Interviewer: The target is a DUF1902 domain-containing protein from Bosea sp.

Target sequence: MDSKLALRVFVSHDAANSVWFVVESDIPGLNVEAPSLDALVEAVTDLAPDLIGDNMRDRDRASSEIAISIRHQLTVKPLQAA

Starting nanobody, numbered sequentially along the chain: EVQLQESGGGLVQAGGSLRLSCAASGSVSSSSTMGWYRQAPGKQREVVAVILGGGVTYYVDSVKGRFTISRDNAKNTVYLQMNSLKPEDTAVYYCNVGESLFSDDAEWGKGTLVTVSS

Here is the predicted structure of the unmutated complex.
């Protein structure tokens, strides 16, 4: 896998609302929410080819395959000083 | 044969809200993808929001956080709640029922005009 072409997709879980969502992405326009992580990954896989082709085609046309790295970020609330 | 009927468009001031509805007549599978697209004058039709059969939603960058898509499978109806409207949201809004985000294999509705004045 060529890390130069790996596009990063940062995901998170909103426990209060029981949804998984894309927080930030190297793929422009990847604004997806899903009821499970598996559903979110599947949606990213389905949408990414079109979004990459629409917004990044000229830059990556010569590449054979583009890897997508999905990162799960844990968001915690810092303790307040007592 | 599926026919789509959009409603809820109109003129609204910036910062306002509208709710679009699109009812499908005929049989529509609960696993179908339903979505809202829009076309501003002189531009290509673009996706706005999509809801897939498993409850996955997708939004274009410019509407994320302001628009909410939902569906009522019992009524074969998809909704688009549009809040914090901006002049750049001005377009004809179309609904579509299909199998994927960019599919053109289903017929489109006639569209409903949304005009946002500043």
């Amino acid at each position: 896998m060529d890390s130069k072409l790996a596009l990063r997709v940062f995901v998170s879980h909103d426990a209060a609302n029981s949804v998984w969502f894309v927080v930030e992405s190297d793929i422009p326009g990847l604004n997806v929410e899903a009821p499970s992580l598996d559903a979110l990954v599947e949606a990213v896989t389905d949408l990414a080819p079109d979004l990459i082709g629409d917004n990044m085609r000229d830059r990556d046309r010569a590449s054979s395959e583009i890897a997508i790295s999905i990162r799960h970020q844990l968001t915690v609330k810092p303790l307040q000083a007592a | 044969e599926v026919q789509l009927q959009e409603s809820g468009g109109g003129l609204v001031q910036a910062g306002g809200s509208l709710r679009l509805s699109c009812a499908a007549s005929g049989s529509v599978s609960s696993s179908s993808t339903m979505g809202w697209y829009r076309q501003a004058p002189g531009k290509q039709r673009e996706v706005v929001a999509v809801i897939l059969g498993g409850g996955v939603t997708y939004y274009v960058d410019s509407v994320k956080g302001r628009f909410t898509i939902s569906r009522d499978n019992a009524k074969n109806t998809v909704y688009l709640q549009m809040n914090s409207l901006k002049p750049e949201d001005t377009a004809v809004y179309y609904c579509n029922v299909g199998e994927s985000l960019f599919s053109d294999d289903a017929e489109w509705g006639k569209g409903t005009l949304v005009t946002v004045s500043s």

Designer: All structures and binding outcomes here are computer predictions, not measurements.

Interviewer: The first trial puts phenylalanine in place of Val56, in the binder's CDR2. The starting design has no reliable pose, so the valine has no known partners. Would you tag the variant better, worse or a tie?

Designer: Worse, in the prediction. The pose remains uncertain, so no contacts explain the loss. The starting design stays as the parent sequence.

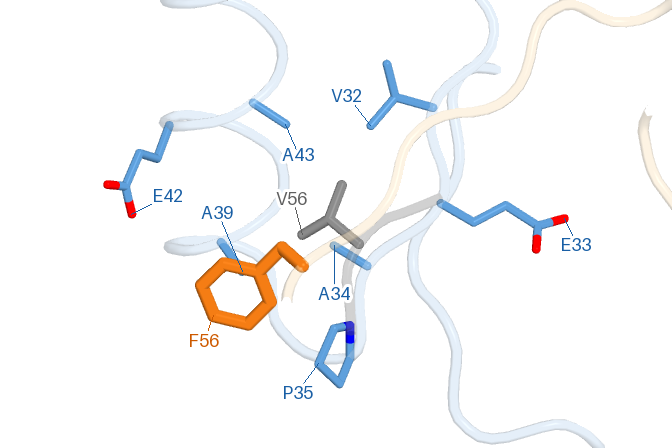
Phenylalanine in place of Val56 near the target's Ala34, Pro35 and Ala39, with the old side chain gray, the new one orange and target residues blue. Each close-up shows one of several predicted models, with close polar atoms joined by dashes; some don't hold up in repeat predictions, and the text doesn't count them.

Interviewer: Is tyrosine in place of Val56, with glutamine in place of Phe102 in CDR3, tolerated without loss of affinity? Neither old residue has established contacts.

Designer: No, predicted affinity falls. There is still no trustworthy pose to interpret, and neither replacement is kept.

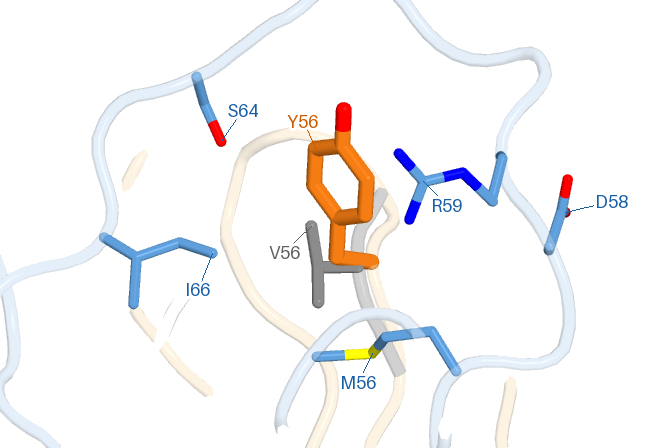
Tyrosine in place of Val56, with the old binder laid onto the new pose, near the target's Met56, Asp58 and Arg59.

Interviewer: Is binding lower or higher with threonine in place of Tyr59, another CDR2 residue without defined partners?

Designer: Much higher, as modelled, and this becomes the parent sequence. A defined pose appears, with Thr59 hydrogen bonding to the target's Asn31, including backbone to backbone. Asn31 lies in a strand, and threonine favors an extended backbone, so it plausibly helps CDR2 pair with that strand where the bulkier tyrosine does not.

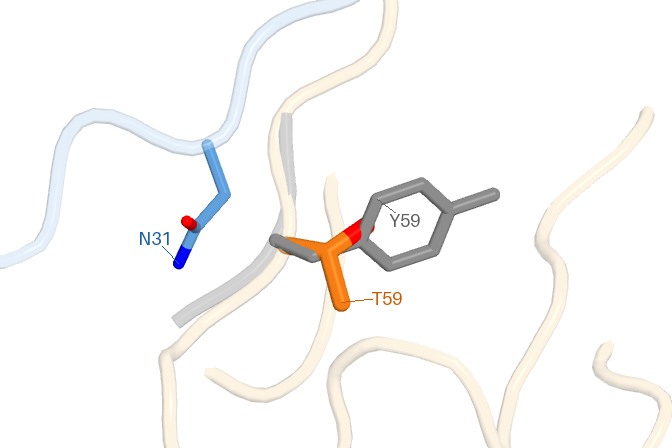
Threonine in place of Tyr59, beside the target's Asn31.

Interviewer: Binder Tyr58 now rests against the target's helical Leu47 and Leu51. Does leucine in place of Tyr58 make a better or a worse binder?

Designer: A worse one, by prediction, so tyrosine stays. Leucine only grazes the target from Gly29 to Val32 and at Leu47, and loses Leu51. It is hydrophobic, but probably lacks the reach and broad face that let a ring cover both leucines.

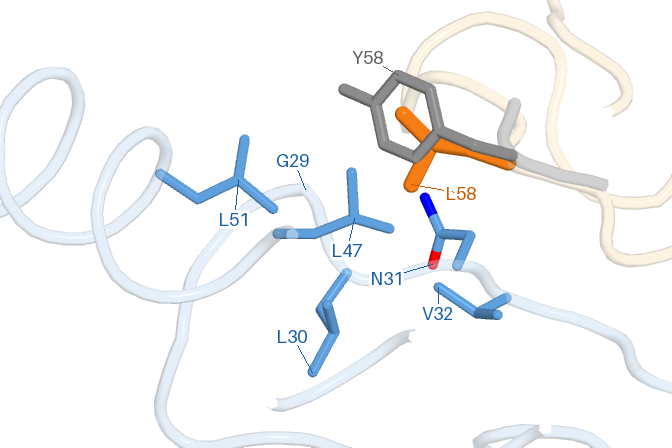
Leucine in place of Tyr58, with the target's Val32, Leu47 and Leu51.

Interviewer: Next come leucine in place of Gly54, alanine in place of Gly55, proline in place of Tyr58 and arginine in place of Thr59. Both glycines brush the target's Pro35, and Gly55 also Glu33; Tyr58 covers the leucines and Thr59 bonds to Asn31. Does this improve binding?

Designer: No, predicted binding is far worse, and no dependable pose remains. Proline removes the ring and tends to disrupt strands, making it a suspect, though the replacements cannot be judged separately.

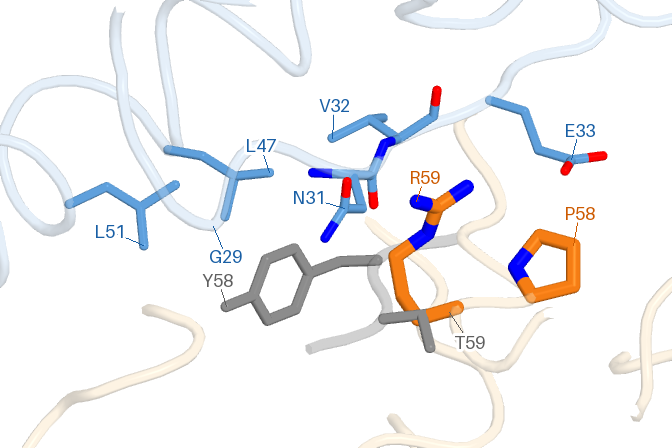
Arginine in place of Thr59 and proline in place of Tyr58, near the target's Asn31, Leu47 and Leu51.

Interviewer: How would you tag phenylalanine in place of Gly54 alone, where the glycine just skims the target's Pro35?

Designer: Worse, as computed. The ring also only skims Pro35, and a new hydrogen bond from binder Asp61 to the target's Gly29 backbone does not compensate. Perhaps the loop needs glycine's flexibility, but the contacts don't settle it.

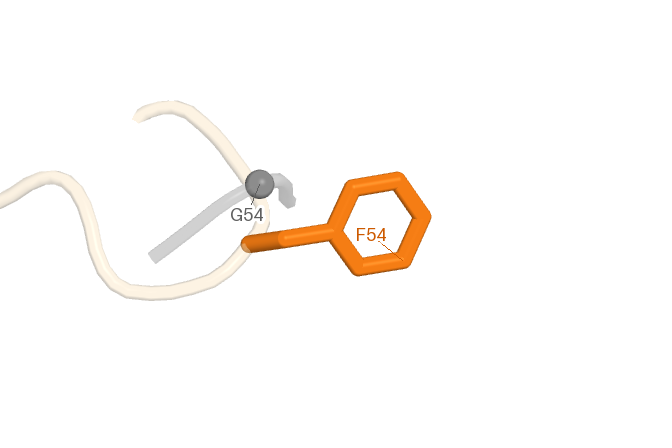
Phenylalanine in place of Gly54, with no target residue close enough to be drawn.

Interviewer: Take tyrosine in place of Gly54, valine in place of Gly55, serine in place of Thr57 and leucine in place of Phe102. The glycines lie by the target's Pro35, Thr57 pairs backbones with Glu33, and Phe102 leans on Asp50. Is that tolerated?

Designer: No, predicted affinity drops sharply and the pose becomes unreliable. Losing both glycines may strain CDR2, though the other replacements could contribute.

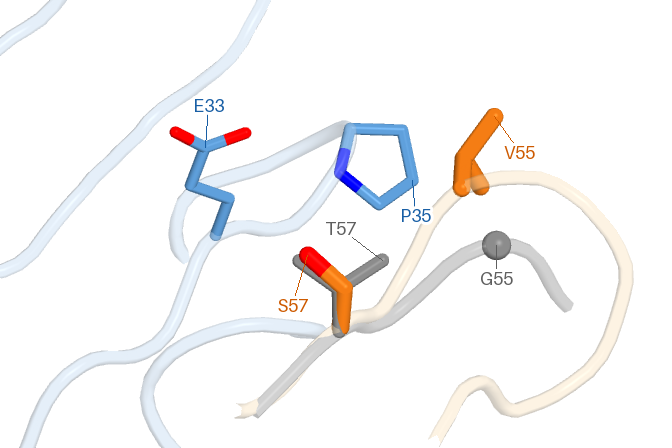
Serine in place of Thr57 and valine in place of Gly55, near the target's Glu33 and Pro35.

Interviewer: Now aspartate in place of Ser32 in CDR1, leucine in place of both Thr57 and Tyr58, and methionine in place of Leu101 in CDR3. Ser32 has no stable partner, Thr57 bonds to the target's Glu33, Tyr58 covers Leu47 and Leu51, and Leu101 meets Leu47. Lower or higher binding?

Designer: Lower, the prediction says. Binder Asp32 has no stable partner either, and Leu57 keeps the backbone bond while resting on Glu33. Leu58 contacts the target's Val32 and Leu47 but misses Leu51, and Met101 scarcely reaches Leu47. Thinner coverage of the helix is a likely cost.

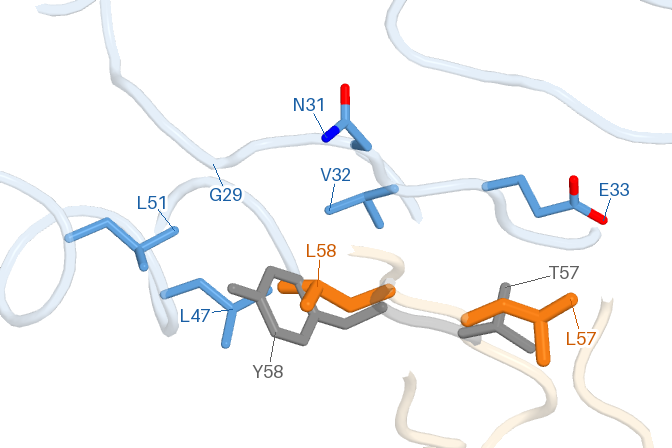
Leucine in place of both Tyr58 and Thr57, with the target's Glu33, Leu47 and Leu51.

Interviewer: Consider histidine in place of Val56, tyrosine in place of Thr57, leucine in place of Tyr58 and tryptophan in place of Leu101. Val56 sits on the target's Ala34, Thr57 pairs with Glu33, and the other two share Leu47. A better or a worse binder?

Designer: A far worse one in the model, with no credible pose. Leu58 is already unfavorable alone, and the larger side chains around it may add crowding.

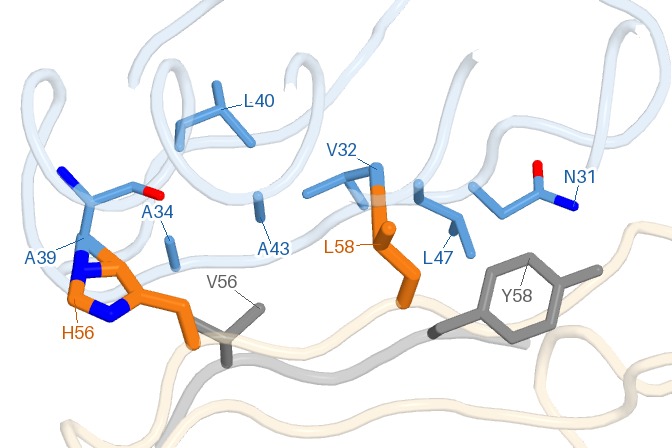
Histidine in place of Val56 and leucine in place of Tyr58, near the target's Ala34, Ala39 and Leu47.

Interviewer: What about glutamate in place of Tyr58, isoleucine in place of Thr59, and valine in place of both Leu101 and Phe102? Between them, the old residues contact the target's Asn31, Leu47, Asp50 and Leu51. Does binding improve?

Designer: No, it is predicted to be much worse, and the pose is no longer dependable. Glutamate would bring negative charge to a hydrophobic patch with acidic neighbors, and the valines may be too short for the helix. The parent sequence still carries only Thr59.

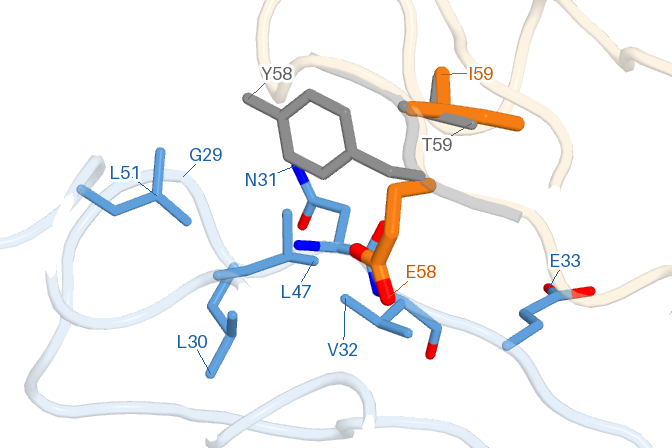
Glutamate in place of Tyr58 and isoleucine in place of Thr59, laid onto the earlier pose near the target's Asn31, Leu47 and Leu51.

Interviewer: Please tag phenylalanine in place of Tyr58 with tyrosine in place of Leu101. Both old residues touch the target's Leu47, and Tyr58 also Leu51.

Designer: Far better, as predicted, and both join the parent sequence. Phe58 keeps both leucines, while Tyr101 lies against the target's Asp46 as well as Leu47. Dropping a hydroxyl may suit the hydrophobic patch, and the new ring may cover more helix, but neither replacement can take the credit alone.

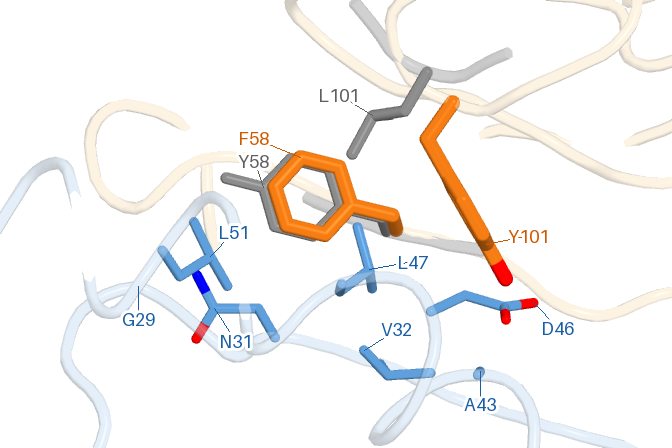
Phenylalanine in place of Tyr58 and tyrosine in place of Leu101, with the target's Asp46, Leu47 and Leu51.

Interviewer: Is lysine in place of Glu99, with leucine in place of Phe102, tolerated? In CDR3, Glu99 has no lasting target contact, while Phe102 now rests on the target's Leu47 and Asp50.

Designer: No, computed affinity falls a long way. Lys99 finds no partner, Leu102 only grazes Asp50, and Tyr101 trades Asp46 for Asp50. Binder Val56 gains the target's Ala39 and Phe58 gains Val32, to no avail. CDR3 seems to shift, perhaps because the charge reversal alters its shape.

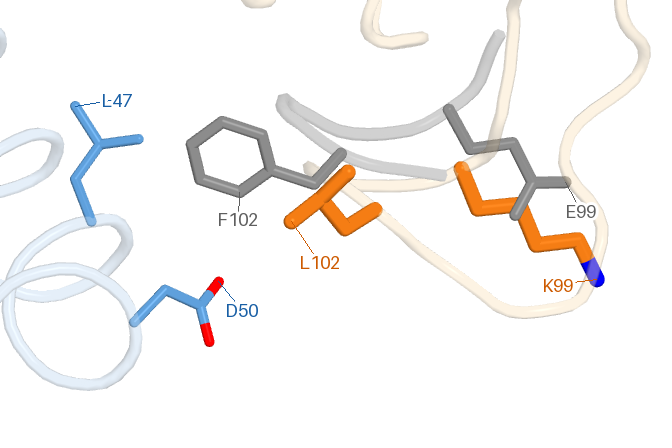
Leucine in place of Phe102 and lysine in place of Glu99, with the target's Leu47 and Asp50.

Interviewer: Is binding lower or higher with arginine in place of Val56 and leucine in place of Tyr101? The valine touches the target's Ala34, and the tyrosine Asp46 and Leu47.

Designer: Much lower in the prediction, with no reliable pose. Arginine may be too long and polar for the spot by Ala34, and the ring at 101 is lost too.

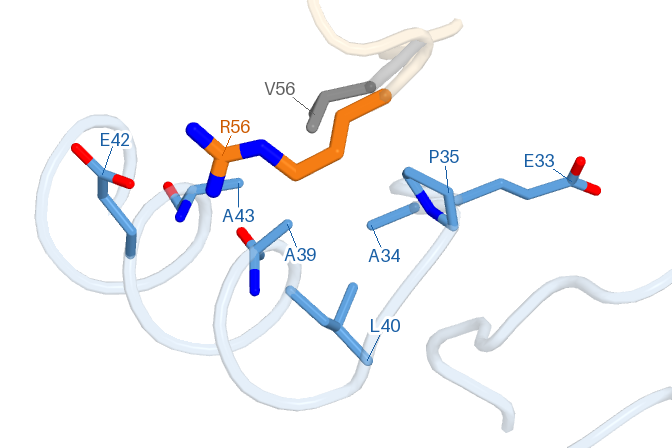
Arginine in place of Val56, laid onto the earlier pose near the target's Ala34, Ala39 and Ala43.

Interviewer: Here are aspartate in place of Ser32, alanine in place of both Leu52 and Val56, and leucine in place of Phe102. Ser32 and Leu52, in CDR2, have no steady partners; Val56 meets the target's Ala34, and Phe102 meets Leu47 and Asp50. Better or worse?

Designer: A better binder, as modelled, and all four enter the parent sequence. Binder Asp32 and Ala52 make no steady contact. Ala56 touches the target's Ala34 and Ala39, Leu102 keeps Leu47 and Asp50, and Tyr101 adds Ala43 and a backbone hydrogen bond with Asp46. Smaller side chains may let the binder settle closer, though the gain belongs to the group. Leucine evidently can fit at 102, casting suspicion on Lys99 in the earlier pair.

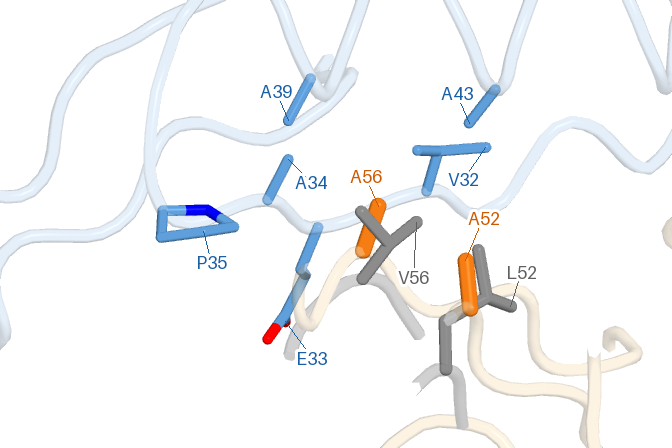
Alanine in place of both Val56 and Leu52, with the target's Ala34, Ala39 and Ala43.

Interviewer: Now phenylalanine in place of Gly55, leucine in place of Phe58, histidine in place of Tyr101 and methionine in place of Leu102. Gly55 brushes the target's Glu33 and Pro35, and the rest cover the helix from Ala43 to Leu51. Does this improve binding?

Designer: No, predicted binding is far worse. Phe55 adds no contact, and Leu58 swaps the target's Leu51 for Val32. His101 touches only Asp50, Met102 has no steady partner, and Ala56 loses Ala39. The binder probably gives up too much of its hold on the helix.

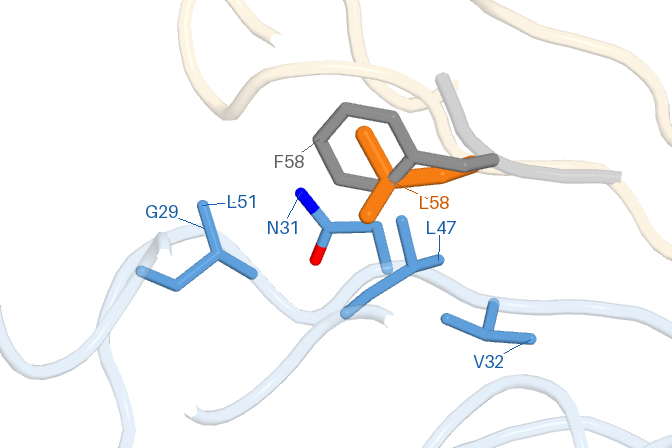
Leucine in place of Phe58, with the target's Val32, Leu47 and Leu51.

Interviewer: How would you tag arginine in place of both Thr57 and Leu102? Thr57 pairs backbones with the target's Glu33, and Leu102 lies on Leu47 and Asp50.

Designer: Worse, by prediction. Arg57 keeps the backbone bond, lies along Glu33 and forms a salt bridge with it. But Arg102 loses Leu47 and hardly touches Asp50, Ala56 loses Ala39, and Tyr101 loses its bond with Asp46. The charge pair apparently cannot repay the lost fit.

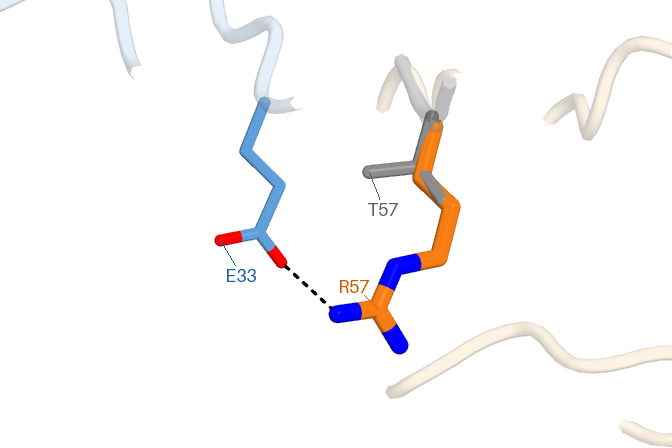
Arginine in place of Thr57, beside the target's Glu33.

Interviewer: Is isoleucine in place of Phe58, with serine in place of Thr59, tolerated? Phe58 spans the target's Leu47 and Leu51, and Thr59 bonds to Asn31.

Designer: No, predicted affinity drops steeply. Ser59 preserves the bonds to Asn31, but Ile58 reaches only Leu47, and Tyr101 loses its bond with Asp46. The missing ring is the likelier cause, although serine's weaker strand preference could matter.

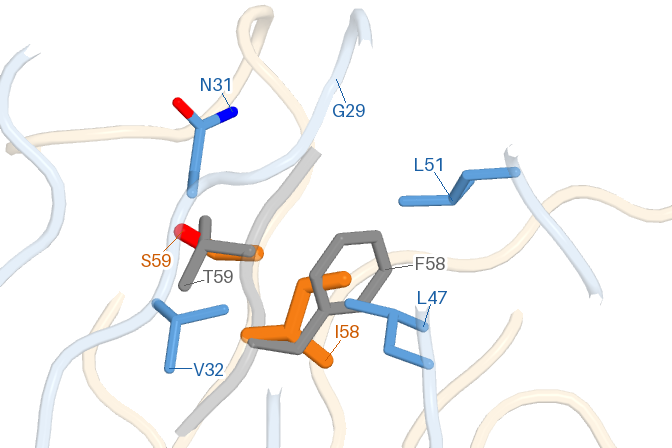
Isoleucine in place of Phe58 and serine in place of Thr59, with the target's Asn31, Leu47 and Leu51.

Interviewer: Which design comes out best overall?

Designer: The one carrying Asp32, Ala52, Ala56, Phe58, Thr59, Tyr101 and Leu102. It has a confidently modelled interface and is predicted to bind far better than the start.

Its sequence is: EVQLQESGGGLVQAGGSLRLSCAASGSVSSSDTMGWYRQAPGKQREVVAVIAGGGATFTVDSVKGRFTISRDNAKNTVYLQMNSLKPEDTAVYYCNVGESYLSDDAEWGKGTLVTVSS

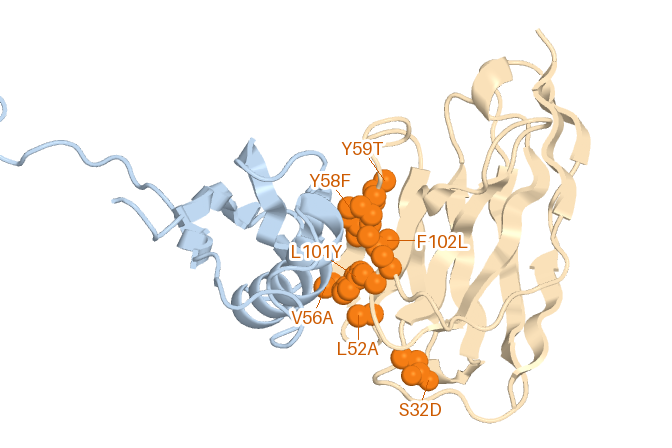
The final complex, with the target pale blue, the binder pale orange and side chains that differ from the start as orange spheres.

Interviewer: What does this target want from a binder?

Designer: The predictions favor pairing with its strand while covering the neighboring helix. Binder Thr57 and Thr59 make backbone bonds to the target's Glu33 and Asn31, and framework Asp61 and Lys64 also hydrogen bond to Asn31. Threonine at 59 is the only gain shown by a lone replacement.

On the helix, they favor an aromatic ring at binder position 58 spanning the target's Leu47 and Leu51, tyrosine at 101 along Ala43, Asp46 and Leu47, and leucine or phenylalanine at 102 against Leu47 and Asp50. A small side chain at 56 suits the target's Ala34 and Ala39.

They disfavor losing the ring at 58, adding bulk at binder positions 54 to 56, and trading hydrophobic packing for charge, even beside acidic target residues. Much of that evidence comes from combined replacements, so it is firmer for the pattern than for any one residue.